# Editing a minibinder against a WapI family immunity protein

The target is a WapI family immunity protein from Eubacteriales.

Target sequence: MKAVCEYNNNSIEIINFTHYAEDDIDGNPYNCTFTVKVVSNGFQGIAECECDYNGWMKFVDNLDKLYNFKINVVTLNDISYGSKVTFNLDNSGHIDISGVLYGEHAEQSLHFSFAADQTCLVNFIDELKIY

Starting binder: GLEEEVLAVWREARADGARRLDRIDRSGHFRVIVSYVKRHGVPPDKALVKQVVDELAEAYDRDPSDEEAVRRIVERHRAALLQ

Modelled complex:
């Protein structure tokens, strides 16, 4: 399954999300995997990411809060090579998506920043909630 | 024992495991260590297990063929894991 936020030829995608629910019982902090793909102003990167399921659910819930102007910043953190995506909402309703993607062994990286809006964000959130 | 179970997860990842290419299986290592500790009657110290998995991941990134690093890491933490 796939969640996409696209605005003016820039995009972030989360694909191949897998929750290894059998690992929940012992609090396994590596029990979710997913792929992040970013296209930002002519550059693109793909990172293979890991997190725990509580962290994933909190990320999705916090994005919903950000969309409803309850908070201004949401961050998705990868606990493998340390990729990071930040969603920032300003007082005018403008959204900035920024961060860093690391490739395998952190040998390559893409630092990115691009503008988005609430319309593309709501579709992204709705697609994430299907996971 | 613990060393053999950890090496099995290590070796499977090196042989291009189905889940991740060119990287250690962090969730697999965590699972194996927790299972071992529980089977030996000890409540798992999850923070310590995570620390051990992170050390294994660093060693794997340096050299996936260095199985002696696995043995050193396991031996260094064995007593603490089983307390």
């Amino acid at each position: 399954m796939k969640a996409v936020c696209e605005y003016n030829n820039n995009s972030i995608e989360i694909i191949n999300f897998t929750h290894y629910a059998e690992d929940d019982i012992d609090g396994n902090p590596y029990n979710c995997t997913f792929t992040v793909k970013v296209v930002s102003n002519g550059f693109q990167g793909i990172a293979e990411c890991e997190c725990d399921y509580n962290g994933w659910m909190k990320f999705v819930d916090n994005l919903d809060k950000l969309y409803n102007f309850k908070i201004n910043v949401v961050t998705l953190n990868d606990i493998s090579y340390g990729s990071k995506v930040t969603f920032n909402l300003d007082n005018s309703g403008h959204i900035d998506i920024s961060g860093v993607l690391y490739g395998e062994h952190a040998e390559q990286s893409l630092h990115f920043s691009f503008a988005a809006d609430q319309t593309c964000l709501v579709n992204f959130i709705d697609e994430l909630k299907i996971y | 024992g613990l060393e053999e179970e950890v090496l099995a997860v290590w070796r499977e990842a090196r042989a291009d495991g189905a889940r991740r290419l060119d990287r250690i299986d962090r969730s697999g290592h965590f699972r194996v260590i927790v299972s071992y500790v529980k089977r030996h009657g000890v409540p798992p110290d999850k923070a310590l297990v995570k620390q051990v998995v992170d050390e294994l991941a660093e060693a794997y990134d340096r050299d996936p063929s260095d199985e002696e690093a696995v043995r050193r890491i396991v031996e260094r933490h064995r007593a603490a894991l089983l307390q």

All structures and outcomes here are computed predictions, not laboratory measurements.

## Trial 1

Problem: Binder Arg20, in a loop, forms a salt bridge with target Glu48, while binder Phe30, in helix 2, rests against target Gly27, Asn28, Pro29 and Tyr30. Is changing arginine 20 to lysine and phenylalanine 30 to tyrosine predicted to be enhancing, neutral or detrimental?

Solution: Enhancing, and this becomes the parent sequence. Binder Tyr30 keeps the ring's contacts and adds a hydrogen bond to the target's Asp26 backbone, which binder Lys46 stops bonding. Lys20 has no steady partner. The new hydroxyl may explain the gain, though neither edit is tested alone.

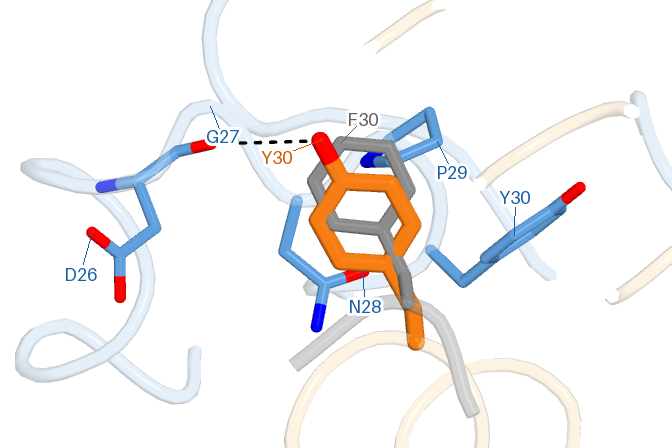
Phenylalanine 30 to tyrosine, with the old side chain gray, the new one orange and target residues Asp26 through Tyr30 blue. Dashes in these pictures mark polar contacts in a single prediction; the text counts only contacts that most of the models share.

## Trial 2

Problem: Binder Arg26 touches target Tyr30 and Ser80, binder Tyr30 covers the target's 26–30 loop, and binder Asp61 hydrogen-bonds to target His105. Does predicted affinity survive changing arginine 26 to serine, tyrosine 30 to lysine and aspartate 61 to leucine?

Solution: No, it falls steeply, and no reliable pose emerges. Losing a long side chain, a ring and a hydrogen bond together probably removes too much.

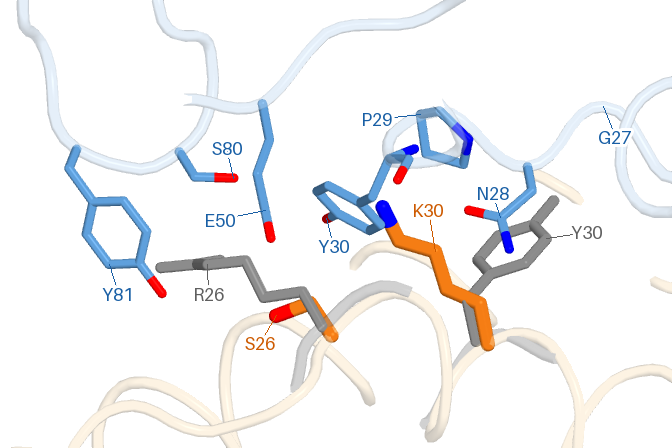
Tyrosine 30 to lysine and arginine 26 to serine, overlaid on the parent pose near target Pro29, Tyr30 and Ser80.

## Trial 3

Problem: Binder Ile24 has no steady target contact, and Asp61, in helix 3, bonds to target His105. Would changing isoleucine 24 to tyrosine and aspartate 61 to glutamine disrupt modelled binding?

Solution: Yes, severely, leaving the binder's placement uncertain. Glutamine may suit the histidine less than a short carboxylate does, or the bulky tyrosine may disturb the binder's fold.

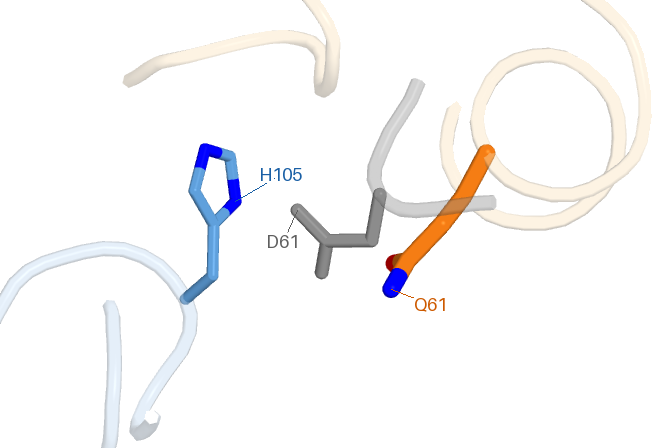
Aspartate 61 to glutamine beside target His105.

## Trial 4

Problem: Binder Asp22 grazes target Glu104 and His105. In helix 2, Arg26 touches target Tyr30 and Ser80, Ser27 hydrogen-bonds to target Asn28, and Arg31 pairs with target Asp23. Does changing aspartate 22 to asparagine, arginine 26 to proline, serine 27 to aspartate and arginine 31 to lysine strengthen the predicted hold?

Solution: No, it gets far weaker, with no dependable pose. Proline could distort the helix, and the new Asp27 brings negative charge toward an acidic surface.

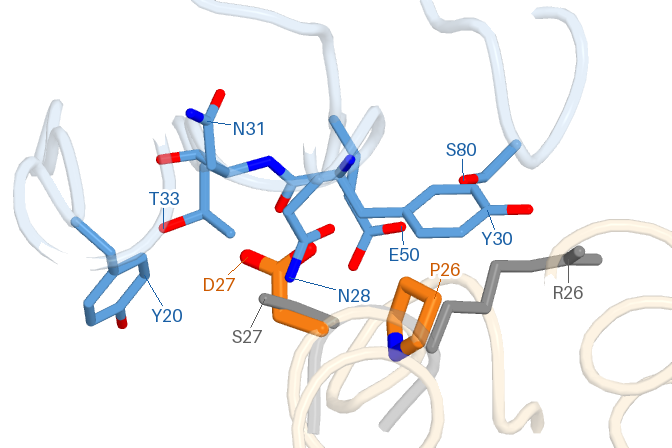
Serine 27 to aspartate and arginine 26 to proline, overlaid on the parent pose near target Asn28, Tyr30 and Glu50.

## Trial 5

Problem: Binder Ile24 has no regular target partner, while Arg31 forms a salt bridge with target Asp23. Does changing isoleucine 24 to leucine and arginine 31 to tyrosine give stronger predicted binding than the parent sequence?

Solution: No, it weakens greatly, and the binder cannot be placed with confidence. Tyrosine cannot make the salt bridge, a likely cost beside this acidic loop.

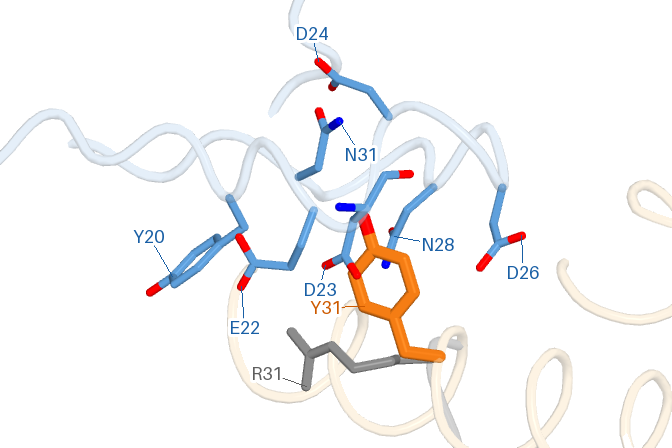
Arginine 31 to tyrosine, overlaid on the parent pose near target Glu22, Asp23 and Asp24.

## Trial 6

Problem: Binder Tyr30 lies along the target's 26–30 loop, and binder Lys46 touches target Asp26. Is changing tyrosine 30 to aspartate and lysine 46 to arginine expected to enhance affinity, leave it alone or reduce it?

Solution: It reduces predicted affinity sharply, and no clear pose remains. Aspartate probably covers too little of the loop, and target Asp26 may repel it.

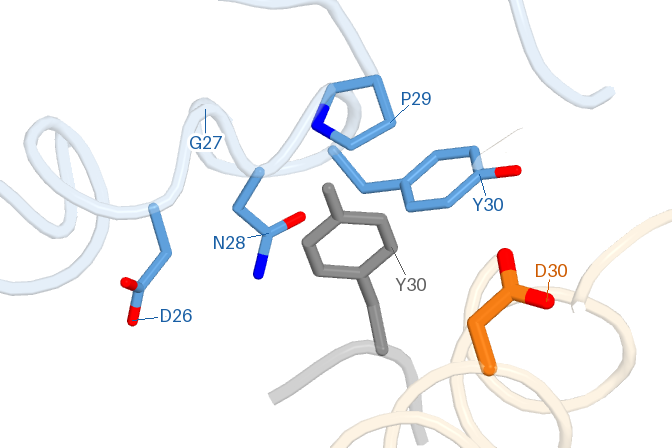
Tyrosine 30 to aspartate, overlaid on the parent pose beside target Asp26 through Tyr30.

## Trial 7

Problem: Binder Arg23 hydrogen-bonds to the target's Glu48 backbone and touches its Tyr81, while binder Val34 meets target Asp26. Is changing arginine 23 to threonine and valine 34 to asparagine tolerated without loss of predicted affinity?

Solution: No, some is lost, and the binder docks differently. Thr23 only brushes target Ile25 and Gly27, and Asn34 meets target Tyr30. The arginine may have helped anchor the earlier orientation.

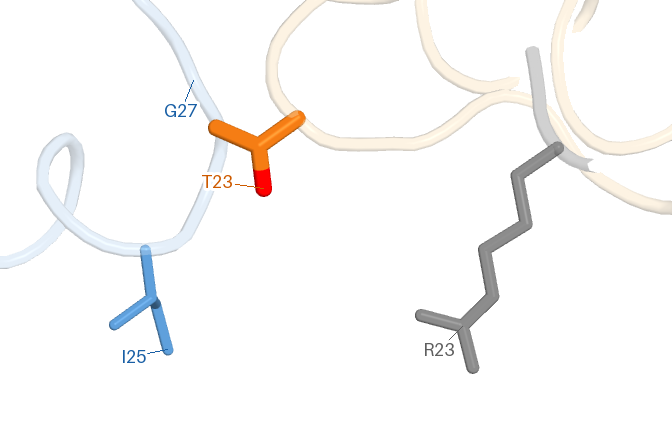
Arginine 23 to threonine near target Ile25 and Gly27, with the old binder overlaid on the new pose.

## Trial 8

Problem: Binder Lys20 has no steady partner, Ser27 bonds to target Asn28, Tyr30 covers the target's 26–30 loop, and Asp61 bonds to target His105. Would changing lysine 20, serine 27 and tyrosine 30 to arginine, and aspartate 61 to alanine, disrupt predicted binding?

Solution: Yes, badly, with no trustworthy pose. Extra positive charge apparently cannot replace the fit of the original side chains, even on an acidic target.

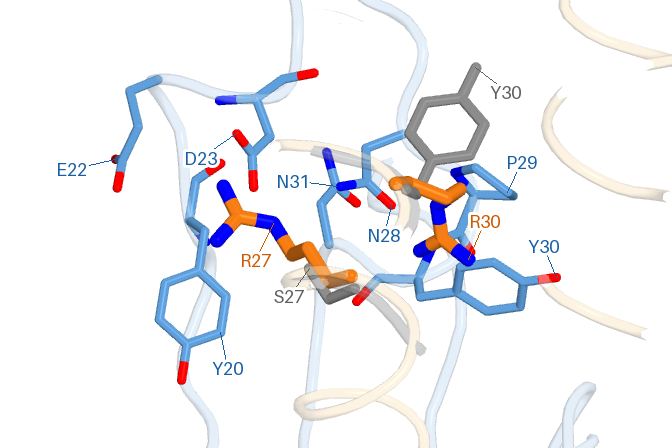
Tyrosine 30 and serine 27 to arginine, overlaid on the parent pose near target Asp23, Asn28 and Pro29.

## Trial 9

Problem: Binder Arg26 leans on target Tyr30 and Ser80, and binder Tyr30 spans the target's 26–30 loop. Does changing arginine 26 to alanine and tyrosine 30 to arginine tighten the modelled grip?

Solution: No, it loosens, and the pose shifts. Ala26 loses contact, while Arg30 touches target Tyr30 and pairs with target Glu50. Binder Lys20 gains a salt bridge to target Glu107, but binder Arg23 leaves target Glu48 and Tyr81. The new charge pairs seem not to repay the lost packing.

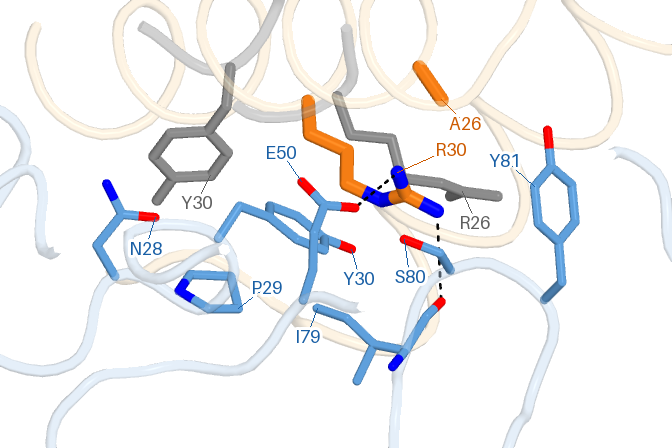
Tyrosine 30 to arginine and arginine 26 to alanine near target Tyr30, Glu50 and Ser80.

## Trial 10

Problem: Binder Arg23 contacts target Glu48 and Tyr81, and binder Asp61 bonds to target His105. Does changing arginine 23 to tryptophan and aspartate 61 to serine improve on the parent sequence's predicted binding?

Solution: No, it is much weaker, and the pose is unresolved. A rigid ring may fit poorly where flexible arginine sat, and serine may not reach the histidine.

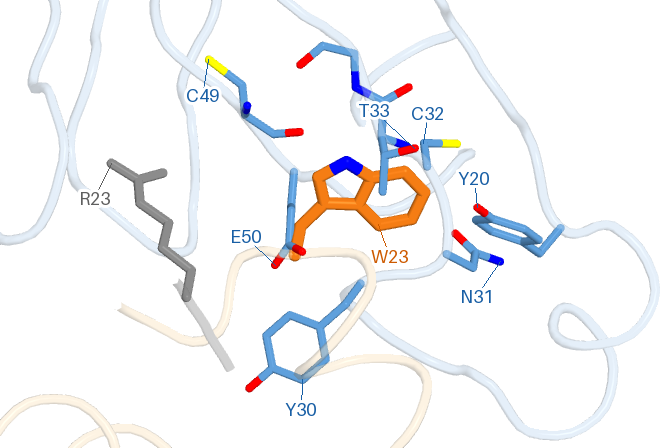
Arginine 23 to tryptophan, overlaid on the parent pose near target Tyr20, Thr33 and Glu50.

## Trial 11

Problem: Binder Lys46, in helix 3, touches target Asp26, while binder Ile24 and Arg76 have no steady target contacts. Is the predicted effect of changing isoleucine 24 to alanine, lysine 46 to proline and arginine 76 to alanine enhancing, neutral or detrimental?

Solution: Strongly enhancing, and this becomes the parent sequence. Pro46 sits against target Gly27, and neither alanine engages the target. The pose shifts: binder Arg23 trades target Glu48 and Tyr81 for Tyr20 and a salt bridge with Asp23, and binder Lys20 reaches target Tyr81. This reseating may explain the gain, but no single edit can be credited.

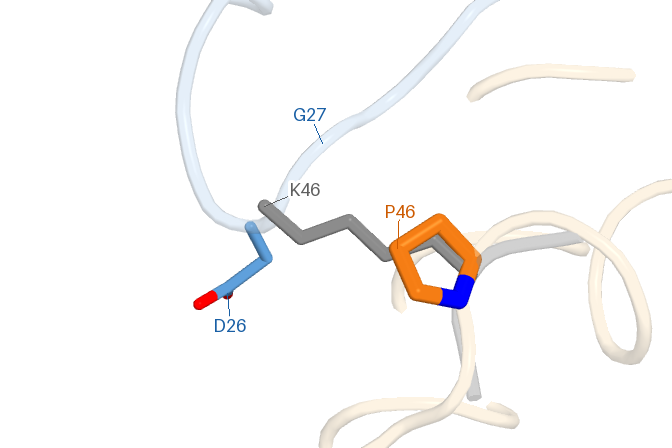
Lysine 46 to proline near target Asp26 and Gly27, with the old binder overlaid on the new pose.

## Trial 12

Problem: Binder Arg31 pairs with target Asp23, and its neighbor Val32 has no steady target contact. Is predicted affinity preserved on changing arginine 31 to lysine and valine 32 to alanine?

Solution: Yes, it even improves, and both edits join the parent sequence. Lys31 keeps the salt bridge and Ala32 stays off the target, so the contacts do not explain the gain.

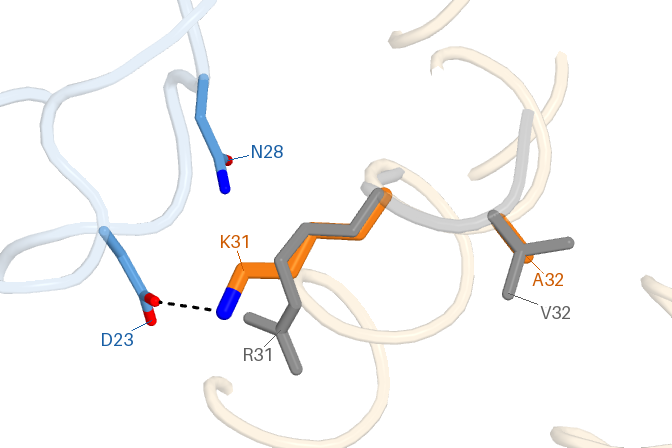
Arginine 31 to lysine and valine 32 to alanine near target Asp23 and Asn28.

## Trial 13

Problem: Neither binder Asp16, in helix 1, nor Gly28, in helix 2, steadily touches the target. Would changing aspartate 16 to serine and glycine 28 to alanine disrupt computed binding?

Solution: No, it looks about the same, probably because neither new residue engages the target. The parent sequence is kept.

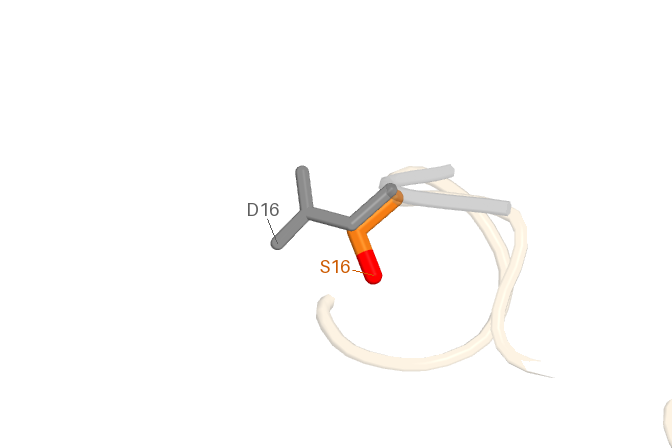
Aspartate 16 to serine, with no target residue close enough to draw.

## Trial 14

Problem: Binder Arg19 pairs with target Glu104, and binder Leu21 grazes target Tyr81. Binder Arg23 nestles among target Tyr20, Tyr30, Asn31, Thr33 and Glu50, forming a salt bridge with target Asp23. Does changing arginine 19 to tyrosine, leucine 21 to isoleucine and arginine 23 to tyrosine strengthen the predicted hold?

Solution: No, it weakens markedly. Tyr19 touches target Glu104 and His105, Ile21 loses contact, and Tyr23 keeps much of the packing and hydrogen-bonds to target Asp23. Yet both salt bridges vanish, as does binder Asp61's bond to target His105. Although binder Arg26 gains a bridge to target Glu50, the lost charges probably matter more.

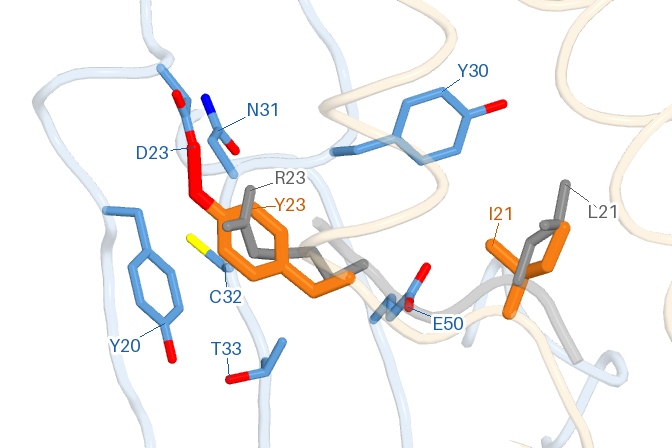
Arginine 23 to tyrosine and leucine 21 to isoleucine near target Tyr20, Asp23 and Glu50.

## Trial 15

Problem: Binder Arg23 and Lys31 pair with target Asp23, binder Tyr30 covers the target's 26–30 loop, and binder Lys50 contacts target Pro29, Tyr30 and Ile79. Does changing arginine 23 to phenylalanine, tyrosine 30 to arginine, lysine 31 to asparagine and lysine 50 to methionine yield stronger predicted binding than the parent sequence?

Solution: No, it is far weaker, without a credible pose. Removing the tyrosine ring and the charges facing target Asp23 likely strips out the core of the interface.

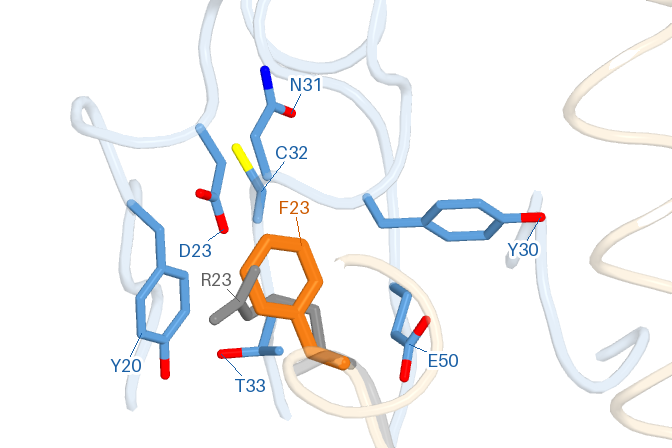
Arginine 23 to phenylalanine, overlaid on the parent pose near target Tyr20, Asp23 and Glu50.

## Trial 16

Problem: Binder Arg19 pairs with target Glu104, Lys20 touches target Tyr81, Ser27 bonds to target Asp23 and Asn28, and Lys50 contacts target Pro29, Tyr30 and Ile79. Is changing arginine 19 to valine, lysine 20 to arginine, serine 27 to isoleucine and lysine 50 to glutamate predicted to help, harm or do neither?

Solution: It does heavy predicted harm, and the docking becomes uncertain. Isoleucine cannot make serine's side-chain hydrogen bonds, and the lost positive charge probably adds to the cost.

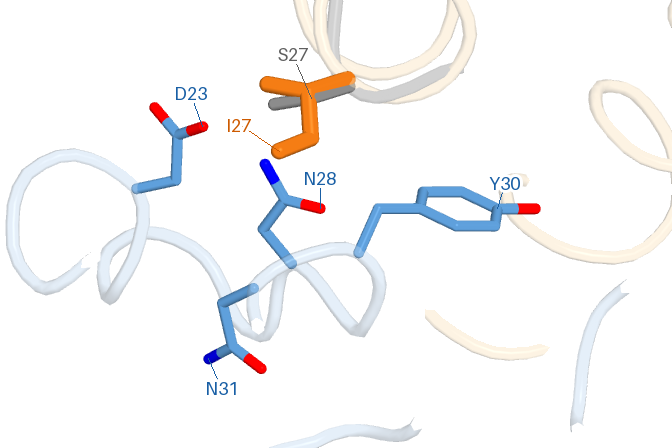
Serine 27 to isoleucine, overlaid on the parent pose near target Asp23 and Asn28.

## Trial 17

Problem: Binder Val53, in helix 3, touches target Tyr30, while Glu3, Ala13 and Asp16, in helix 1, have no steady target contacts. Does predicted affinity withstand changing glutamate 3 to aspartate, alanine 13 to serine, aspartate 16 to serine and valine 53 to isoleucine?

Solution: Yes, it rises, and this becomes the parent sequence. Ile53 still meets target Tyr30, and the helix 1 residues remain off the target. Binder Arg19 gains a backbone hydrogen bond to target His105, while binder Lys50 leaves target Pro29 and Tyr30. The larger isoleucine may fit the ring more snugly, but it is not tested alone.

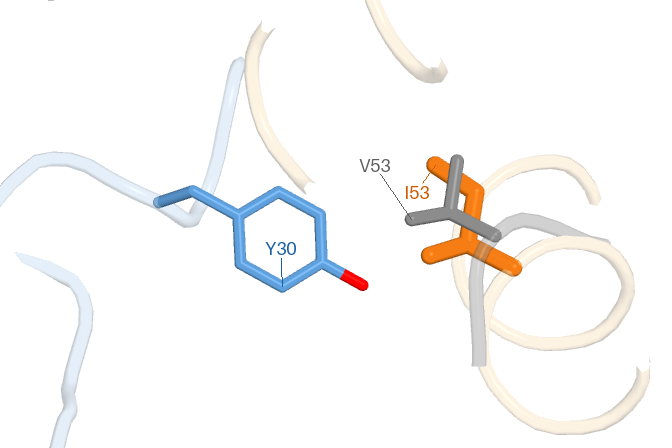
Valine 53 to isoleucine beside target Tyr30.

## Trial 18

Problem: Binder Arg26 touches target Tyr30 and bonds to the target's Ser80 backbone, while binder Lys50 bonds to the target's Ile79 backbone. Would changing arginine 26 to phenylalanine and lysine 50 to glutamate disrupt modelled binding?

Solution: Yes, drastically, and no convincing pose is found. Neither new side chain can donate a hydrogen bond to a backbone carbonyl, a plausible reason for the loss.

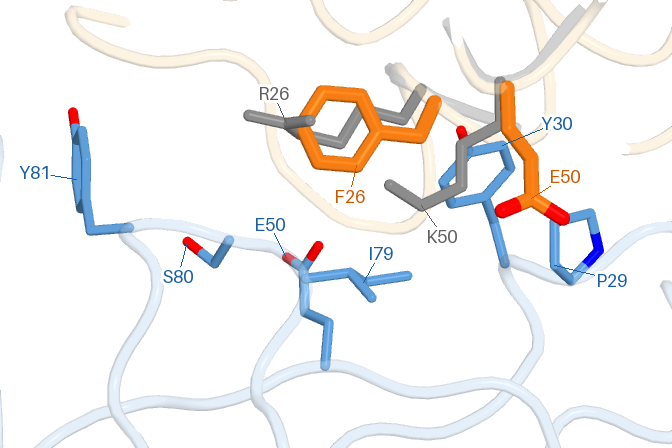
Arginine 26 to phenylalanine and lysine 50 to glutamate near target Tyr30, Ile79 and Ser80.

## The final design

The best design comes from trial 17 and carries the edits of trials 1, 11, 12 and 17. It is predicted to bind far better than the starting binder, with a confidently modelled interface.

Final binder: GLDEEVLAVWRESRASGARKLDRADRSGHYKAIVSYVKRHGVPPDPALVKQVIDELAEAYDRDPSDEEAVRRIVEAHRAALLQ

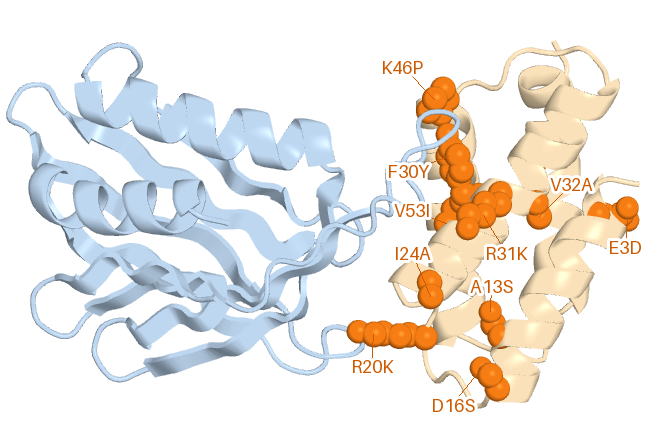
The final complex, with the target pale blue, the binder pale orange and side chains that differ from the start as orange spheres.

## What this target wants

The predictions favor positive charge placed against specific acidic residues. Binder Arg23 and Lys31 pair with target Asp23, Arg19 with target Glu104, and Lys38 with target Asp26. Binder Arg26 and Lys50 supply long hydrogen-bond donors for the target's backbone at Ser80 and Ile79.

They also favor a close fit around the target's 26–30 loop. On the binder, that means tyrosine at 30 to cover it, a small polar serine at 27, and nonpolar support from Val34, Pro46 and Ile53. At the edge, binder Asp61 hydrogen-bonds to target His105.

Every variant that replaces binder Arg23, Arg26, Ser27, Lys50 or Asp61 fares worse, although always alongside other edits. The predictions likewise argue against charged residues at binder position 30, uncharged ones at 19 or 31, and proline at 26.